# Reshaping an antibody against a DUF6922 protein

A tyrosine at the end of a helix, just where the chain turns into a loop, marks this site on a DUF6922 domain-containing protein from Candidatus Roizmanbacteria. The binder is an antibody Fv, numbered sequentially along each chain. All structures and binding effects here are inferred by computation, not observed.

Target sequence: MPNSLPLGFQKYFWDTDLKIINPKKNAVYVVERLLEWGDAKTIHWLENAYGRTYLKKIIIKTRRLSPKSANFYAHFYLINPKRILCLQKGFPQKQRTIWNRWVN

Starting design: VH: EVKLVESEGGLVQPGSSMKFSCTASGFSIENNANAWVRQVPGKGLEWVANIYRFGGSVDYLDSLKSRFIISRDNAKNILYLQMSSLKSEDTATYYCARLGYSRVMDYWGQGTTLTVSS VL: DIVMTQSQKFMSTSVGDRVSVTCKASQNVLGYLAWYQQKPGQSPKALIYSASSRYSGVPDRFTGSGSGTDFTLTINNVQSEDLAYFCQQSFANDWTFGGGTKLEIK

At the start, the antibody's CDR-H2 loop lies against that tyrosine, target Tyr50, and its neighbours. CDR-H3 meets target Glu47 and Asn48, while the light chain reaches target Arg52, Phe76 and Leu78. Each round edits the current lead, the best design so far, and swaps carry forward only if they improve on it.

## Round 1

Heavy-chain Arg53Tyr/Gly100Leu ranks far worse than the starting design. Heavy-chain Arg53 hydrogen-bonds to the backbone of target Pro2 and Ala49, and the backbone of heavy-chain Gly100 bonds to target Asn48. The variant cannot be placed reliably, so neither swap can be singled out.

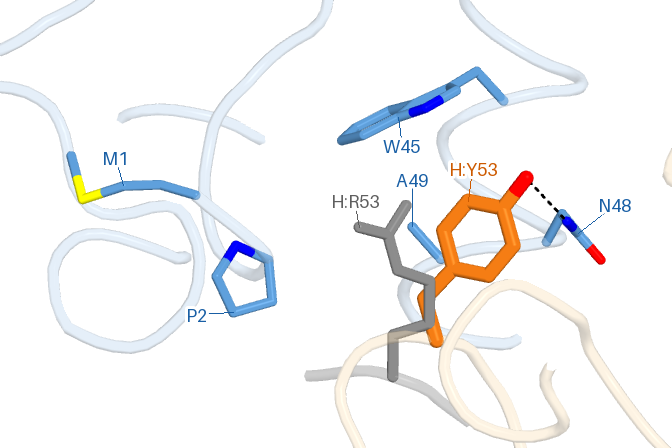
Heavy-chain Arg53Tyr near target Pro2 and Ala49, with the old side chain gray, the new one orange and target residues blue. Dashes in these pictures mark polar contacts in a single prediction; the description keeps to bonds found in a majority of the models.

## Round 2

Heavy-chain Tyr52Asn underperforms badly in silico. This CDR-H2 tyrosine rests against target Tyr50 and Gly51, and no dependable binding mode emerges with asparagine. A small, polar amide probably makes a poor cover for the backbone that a glycine leaves exposed.

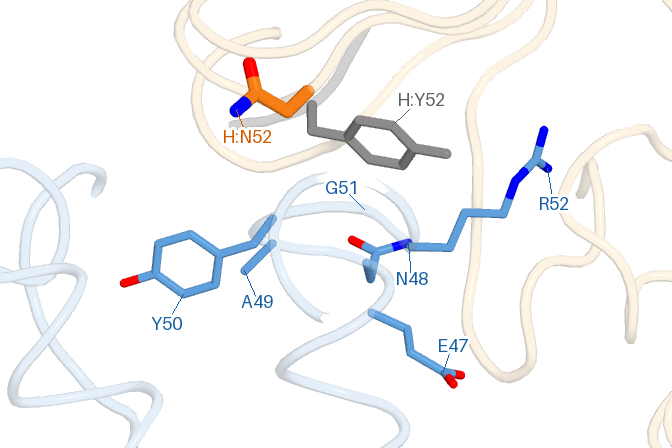
Heavy-chain Tyr52Asn, laid onto the earlier design's pose, beside target Tyr50 and Gly51.

## Round 3

Light-chain Asn93Glu ranks level with the current lead and is not kept. In CDR-L3, the asparagine hydrogen-bonds to target Arg52. Glutamate holds that residue through its backbone and adds a salt bridge to target Lys56, while heavy-chain Gly100 loses its bond to target Asn48. A new charge pair need not bring a net gain.

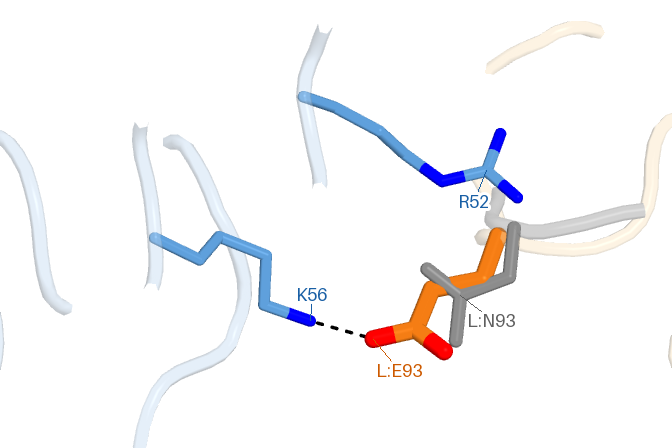
Light-chain Asn93Glu with target Arg52 and Lys56.

## Round 4

With heavy-chain Ser57Leu/Asp59His, the design ranks much worse. In CDR-H2, the serine hydrogen-bonds to the backbone of target Tyr50 and the aspartate to target Thr53. Leucine has no hydroxyl and histidine no negative charge, so these bonds may suffer, though the variant's placement is too uncertain to tell.

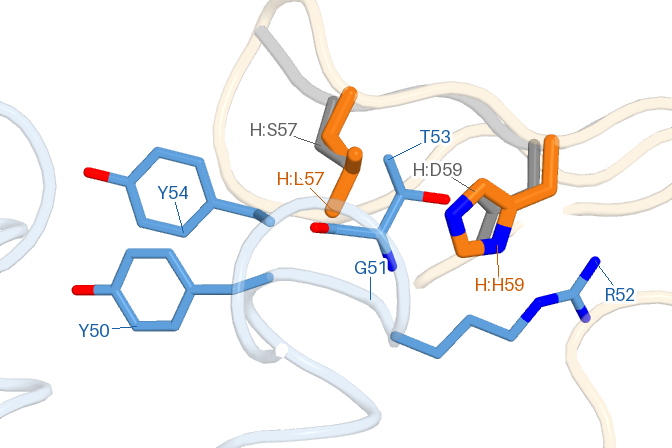
Heavy-chain Ser57Leu/Asp59His, overlaid on the earlier pose, near target Tyr50 and Thr53.

## Round 5

Heavy-chain Leu99Thr with light-chain Ala92Gly ranks better and becomes the current lead. Heavy-chain positions 99 and 100 in CDR-H3 lose their backbone hydrogen bonds to target Asn48, and light-chain position 92 only grazes target Arg52 before and after. The contacts do not explain this gain.

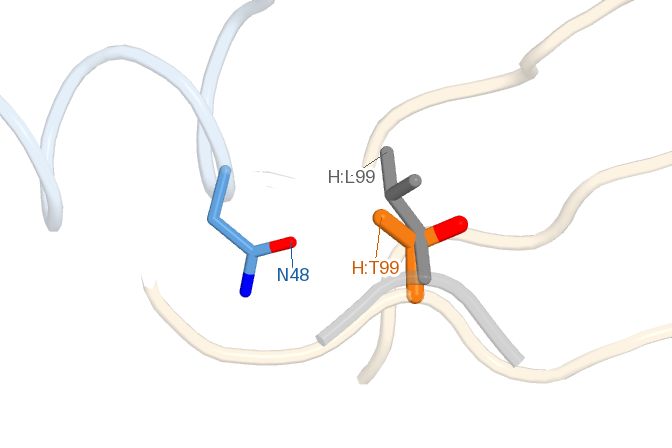
Heavy-chain Leu99Thr beside target Asn48.

## Round 6

Heavy-chain Tyr52Pro/Gly55Arg ranks far worse than the new lead. Proline removes the ring lying on target Tyr50 and Gly51 and may distort CDR-H2. Arginine brings bulk and charge where glycine just brushes target Tyr50 and Tyr54. With no trustworthy model of the complex, either could be responsible.

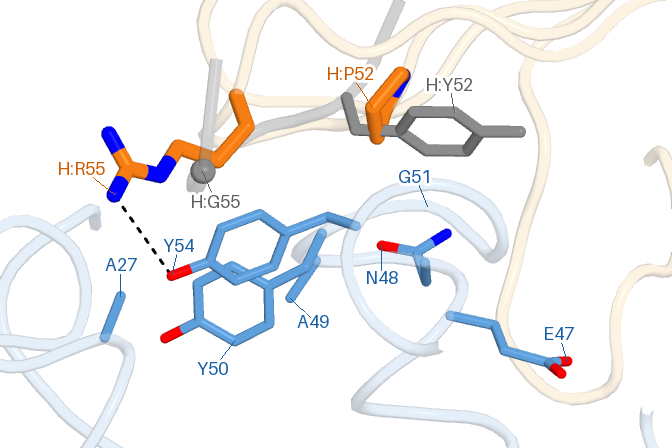
Heavy-chain Tyr52Pro/Gly55Arg near target Tyr50, Gly51 and Tyr54.

## Round 7

Heavy-chain Ala33Met/Phe54Met underperforms by a wide margin in silico. The small CDR-H1 alanine sits against target Asn48, while the CDR-H2 phenylalanine nestles among target Pro23, Lys24, Trp45, Ala49 and Tyr50. Methionine might crowd the first site or fit the second poorly, but the variant's position is unresolved.

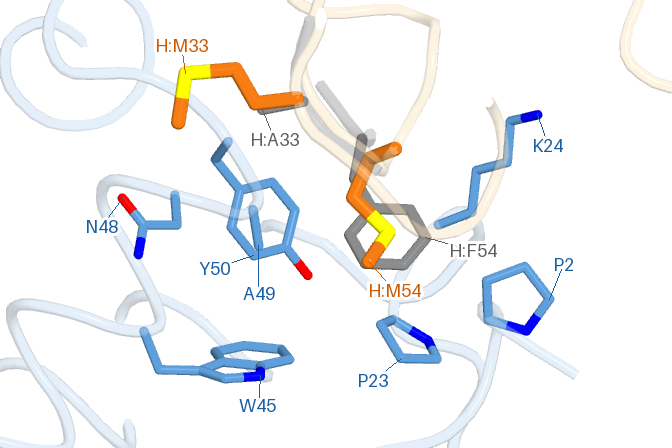
Heavy-chain Ala33Met/Phe54Met among target Pro23, Trp45, Asn48 and Tyr50.

## Round 8

Heavy-chain Gly55Leu outperforms the current lead in silico and is carried forward. Where glycine hardly reaches the target, leucine settles against target Lys24, Ala27, Tyr50 and Tyr54. Hydrogen bonds also appear from heavy-chain Asp59 to the backbone of target Thr53 and from light-chain Asn93 to target Lys56. This lone swap earns the credit, probably because it buries a largely nonpolar patch that glycine leaves open.

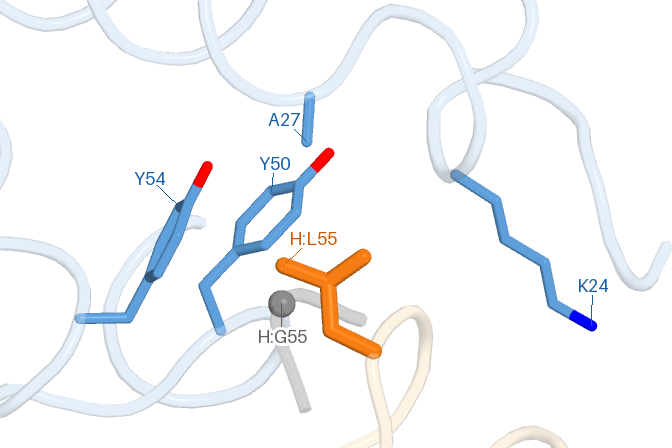
Heavy-chain Gly55Leu with target Lys24, Ala27, Tyr50 and Tyr54.

## Round 9

Heavy-chain Tyr52Ile/Asp59Phe ranks far worse. In the current lead, the tyrosine covers target Asn48, Tyr50 and Gly51, and the aspartate hydrogen-bonds to target Arg52 and Thr53. Isoleucine lacks the flat ring, and a phenylalanine side chain cannot make those bonds. No reliable arrangement emerges to show which matters more.

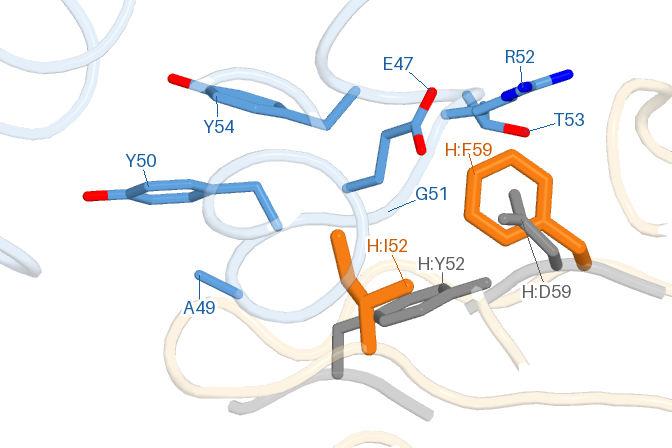
Heavy-chain Tyr52Ile/Asp59Phe, superimposed on the earlier pose, near target Tyr50, Gly51 and Thr53.

## Round 10

On its own, heavy-chain Phe54Lys ranks much worse. The antibody has no well-defined placement afterwards. A likely reason is that the pocket around target Pro23, Trp45 and Tyr50 suits a nonpolar ring, whereas a charged amine is costly to take out of water.

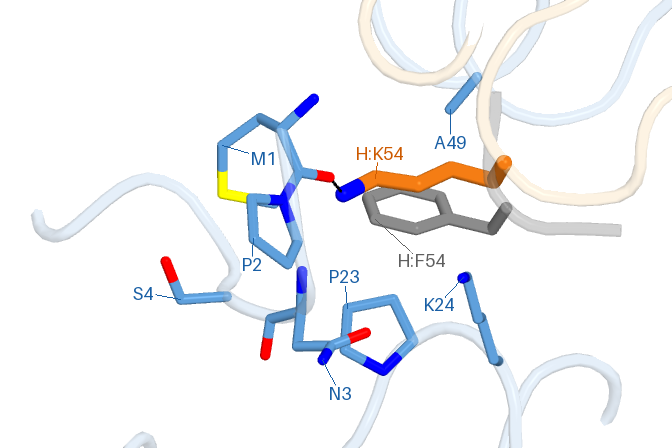
Heavy-chain Phe54Lys near target Pro23, Lys24 and Ala49.

## Round 11

Light-chain Phe91Tyr/Asn93Asp ranks better, and both swaps join the current lead. Light-chain position 91 trades packing against target Phe76 and Leu78 for a hydrogen bond to the Phe76 backbone, an option that tyrosine's hydroxyl provides. Light-chain position 93 turns its hydrogen bond with target Lys56 into a salt bridge. Either may help, but the similar bridge in round 3 brings no net gain, so charge alone cannot be credited.

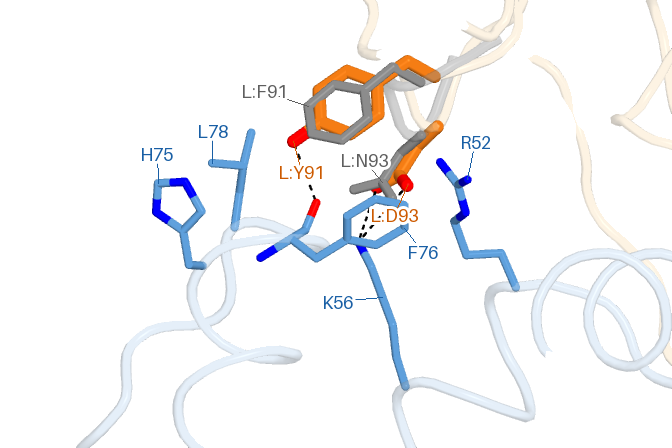
Light-chain Phe91Tyr/Asn93Asp with target Arg52, Lys56, Phe76 and Leu78.

## Round 12

Heavy-chain Tyr52Ile/Tyr101Phe sharply underperforms the new lead in silico. Heavy-chain Tyr101 in CDR-H3 leans on target Lys41 and His44, and phenylalanine removes only its hydroxyl. As in round 9, the complex is poorly defined, which casts suspicion on the shared isoleucine without isolating it.

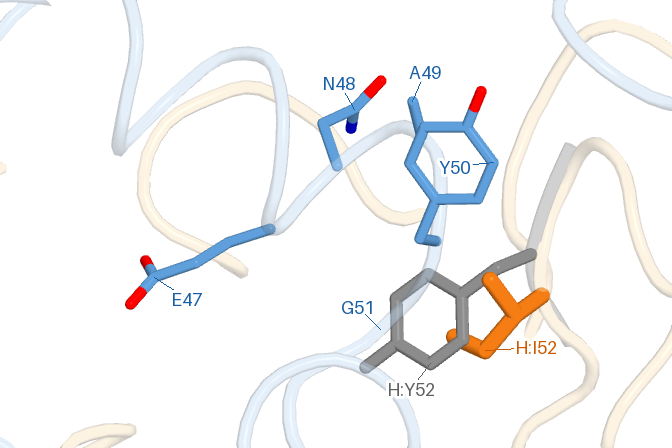
Heavy-chain Tyr52Ile beside target Asn48, Tyr50 and Gly51.

## Round 13

Heavy-chain Asn31Leu/Thr99His ranks far worse. Locally little changes: leucine still meets target Pro2, and histidine only skims target Asn48. Elsewhere, heavy-chain Ala33 leaves target Asn48 and heavy-chain Tyr101 leaves target Lys41 and His44. These losses may outweigh a new salt bridge from heavy-chain Arg103 to target Glu47 and a backbone bond from light-chain Gly92 to target Arg52.

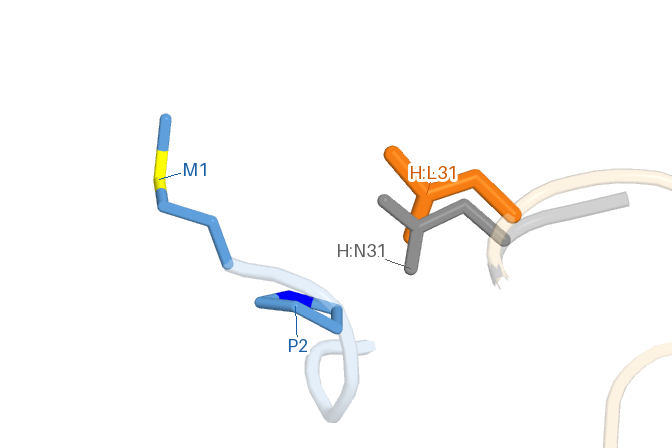
Heavy-chain Asn31Leu with target Met1 and Pro2.

## Round 14

Heavy-chain Glu30Ser leaves the ranking essentially unchanged and is not adopted. Glutamate has only a glancing contact with target Lys24, and serine has no lasting contact, which suggests a peripheral position. Heavy-chain Tyr101 also slips off target Lys41, at no evident cost.

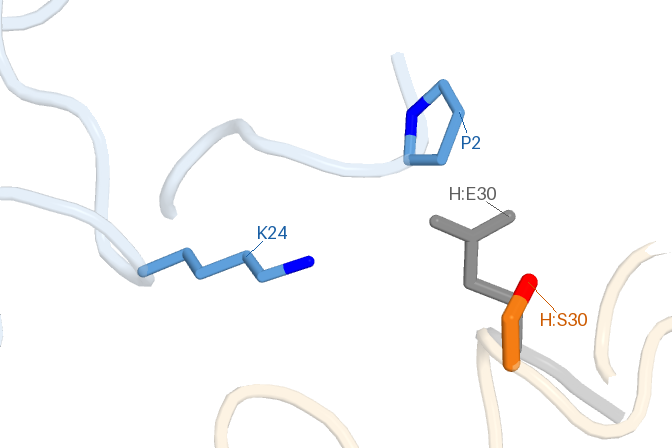
Heavy-chain Glu30Ser near target Pro2 and Lys24.

## Round 15

Heavy-chain Phe54Asn underperforms severely in silico. Asparagine stays against target Ala49 and Tyr50, even hydrogen-bonding to the latter, but no longer reaches target Pro23, Lys24 or Trp45. Heavy-chain Arg53 also loses its backbone bond to target Ala49. The added polar bond apparently cannot repay a partly emptied pocket.

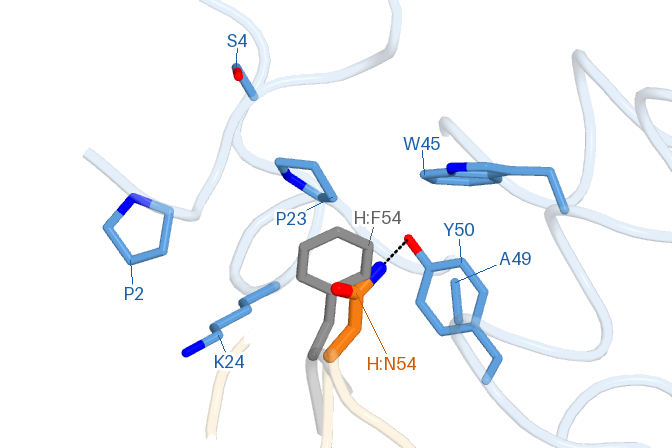
Heavy-chain Phe54Asn among target Pro23, Lys24, Trp45, Ala49 and Tyr50.

## Round 16

Heavy-chain Tyr52Val/Phe54Met ranks worse. Valine still touches target Tyr50 and Gly51, methionine keeps the phenylalanine's partners, and heavy-chain Ser102 gains a bond to target His44. However, heavy-chain Asn31, Ala33 and Ser57 lose their contacts with target Pro2, Asn48 and Tyr50, respectively. These nonpolar substitutes seem to preserve local packing while loosening the surrounding fit.

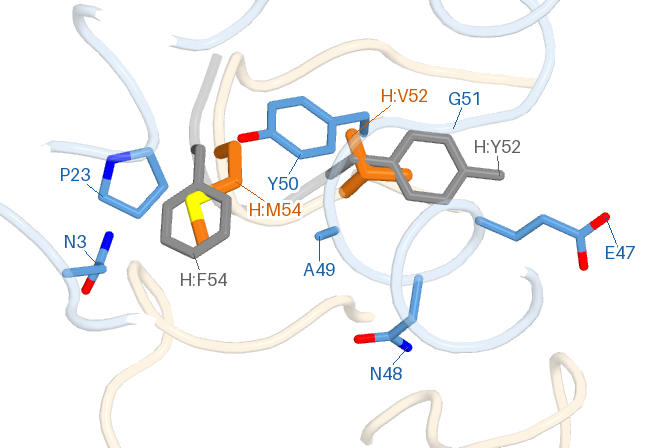
Heavy-chain Tyr52Val/Phe54Met near target Pro23, Ala49, Tyr50 and Gly51.

## Round 17

Pairing heavy-chain Leu55Glu with light-chain Leu30Ser gives a design that ranks worse. Glutamate keeps target Ala27 and Tyr54 but gives up target Lys24 and Tyr50, while the CDR-L1 serine scarcely reaches target Phe76, where leucine rests. Both swaps shed nonpolar contact, and either could explain the decline.

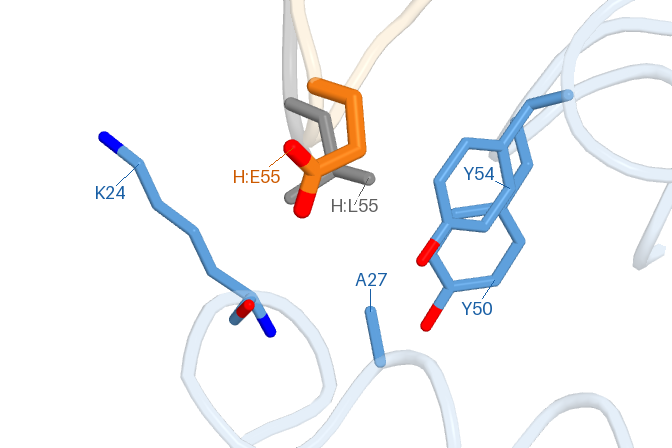
Heavy-chain Leu55Glu with target Lys24, Ala27, Tyr50 and Tyr54.

## Round 18

Heavy-chain Tyr52His/Leu55Phe underperforms the current lead in silico. Both new rings keep their predecessors' partners around target Tyr50, although heavy-chain Ala33 parts from target Asn48. The contacts explain little here, and the difference may lie in finer shape matching.

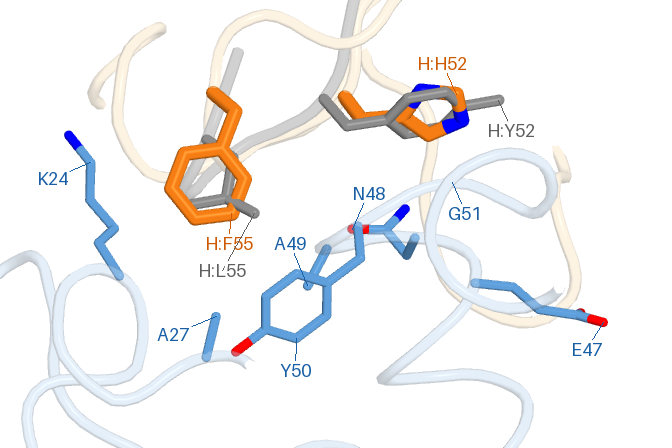
Heavy-chain Tyr52His/Leu55Phe among target Lys24, Ala27, Asn48, Tyr50 and Gly51.

## The final design

The best design is the lead from round 11, which ranks far better than the start and has a confidently predicted interface. It carries heavy-chain Gly55Leu/Leu99Thr and light-chain Phe91Tyr/Ala92Gly/Asn93Asp.

Final design: VH: EVKLVESEGGLVQPGSSMKFSCTASGFSIENNANAWVRQVPGKGLEWVANIYRFLGSVDYLDSLKSRFIISRDNAKNILYLQMSSLKSEDTATYYCARTGYSRVMDYWGQGTTLTVSS VL: DIVMTQSQKFMSTSVGDRVSVTCKASQNVLGYLAWYQQKPGQSPKALIYSASSRYSGVPDRFTGSGSGTDFTLTINNVQSEDLAYFCQQSYGDDWTFGGGTKLEIK

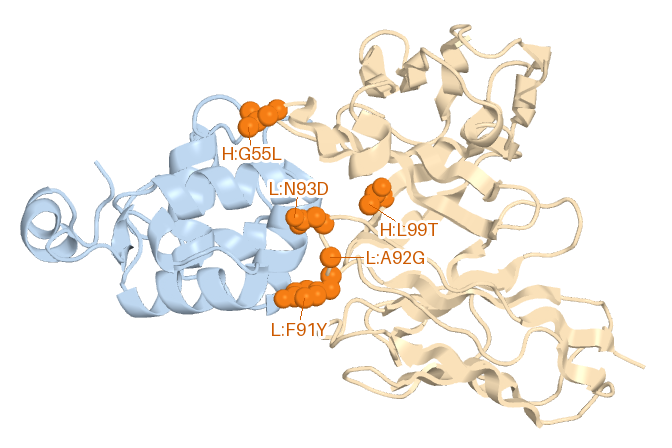
The whole final complex, with the target pale blue, the binder pale orange and side chains that differ from the start as orange spheres.

## What this target wants

The predictions favor a CDR-H2 that surrounds target Tyr50 with aromatic and nonpolar side chains. Heavy-chain Tyr52 covers the turn at target Gly51, heavy-chain Phe54 fills the pocket by target Trp45, and heavy-chain Leu55 covers the patch by target Ala27 and Tyr54. Single swaps support each of these choices.

Paired swaps give less certain support to small hydrogen-bonding residues at heavy-chain positions 57 and 59, and to heavy-chain Thr99 with light-chain Gly92. The same holds for light-chain Tyr91 facing the backbone of target Phe76, together with light-chain Asp93 opposite target Lys56.

The predictions argue most clearly against charged or small polar residues at heavy-chain position 54 and against replacing heavy-chain Tyr52, since every variant lacking it ranks worse. They also discourage bulky replacements at heavy-chain positions 57 and 59, and giving up CDR-H2 packing for the sake of a hydrogen bond.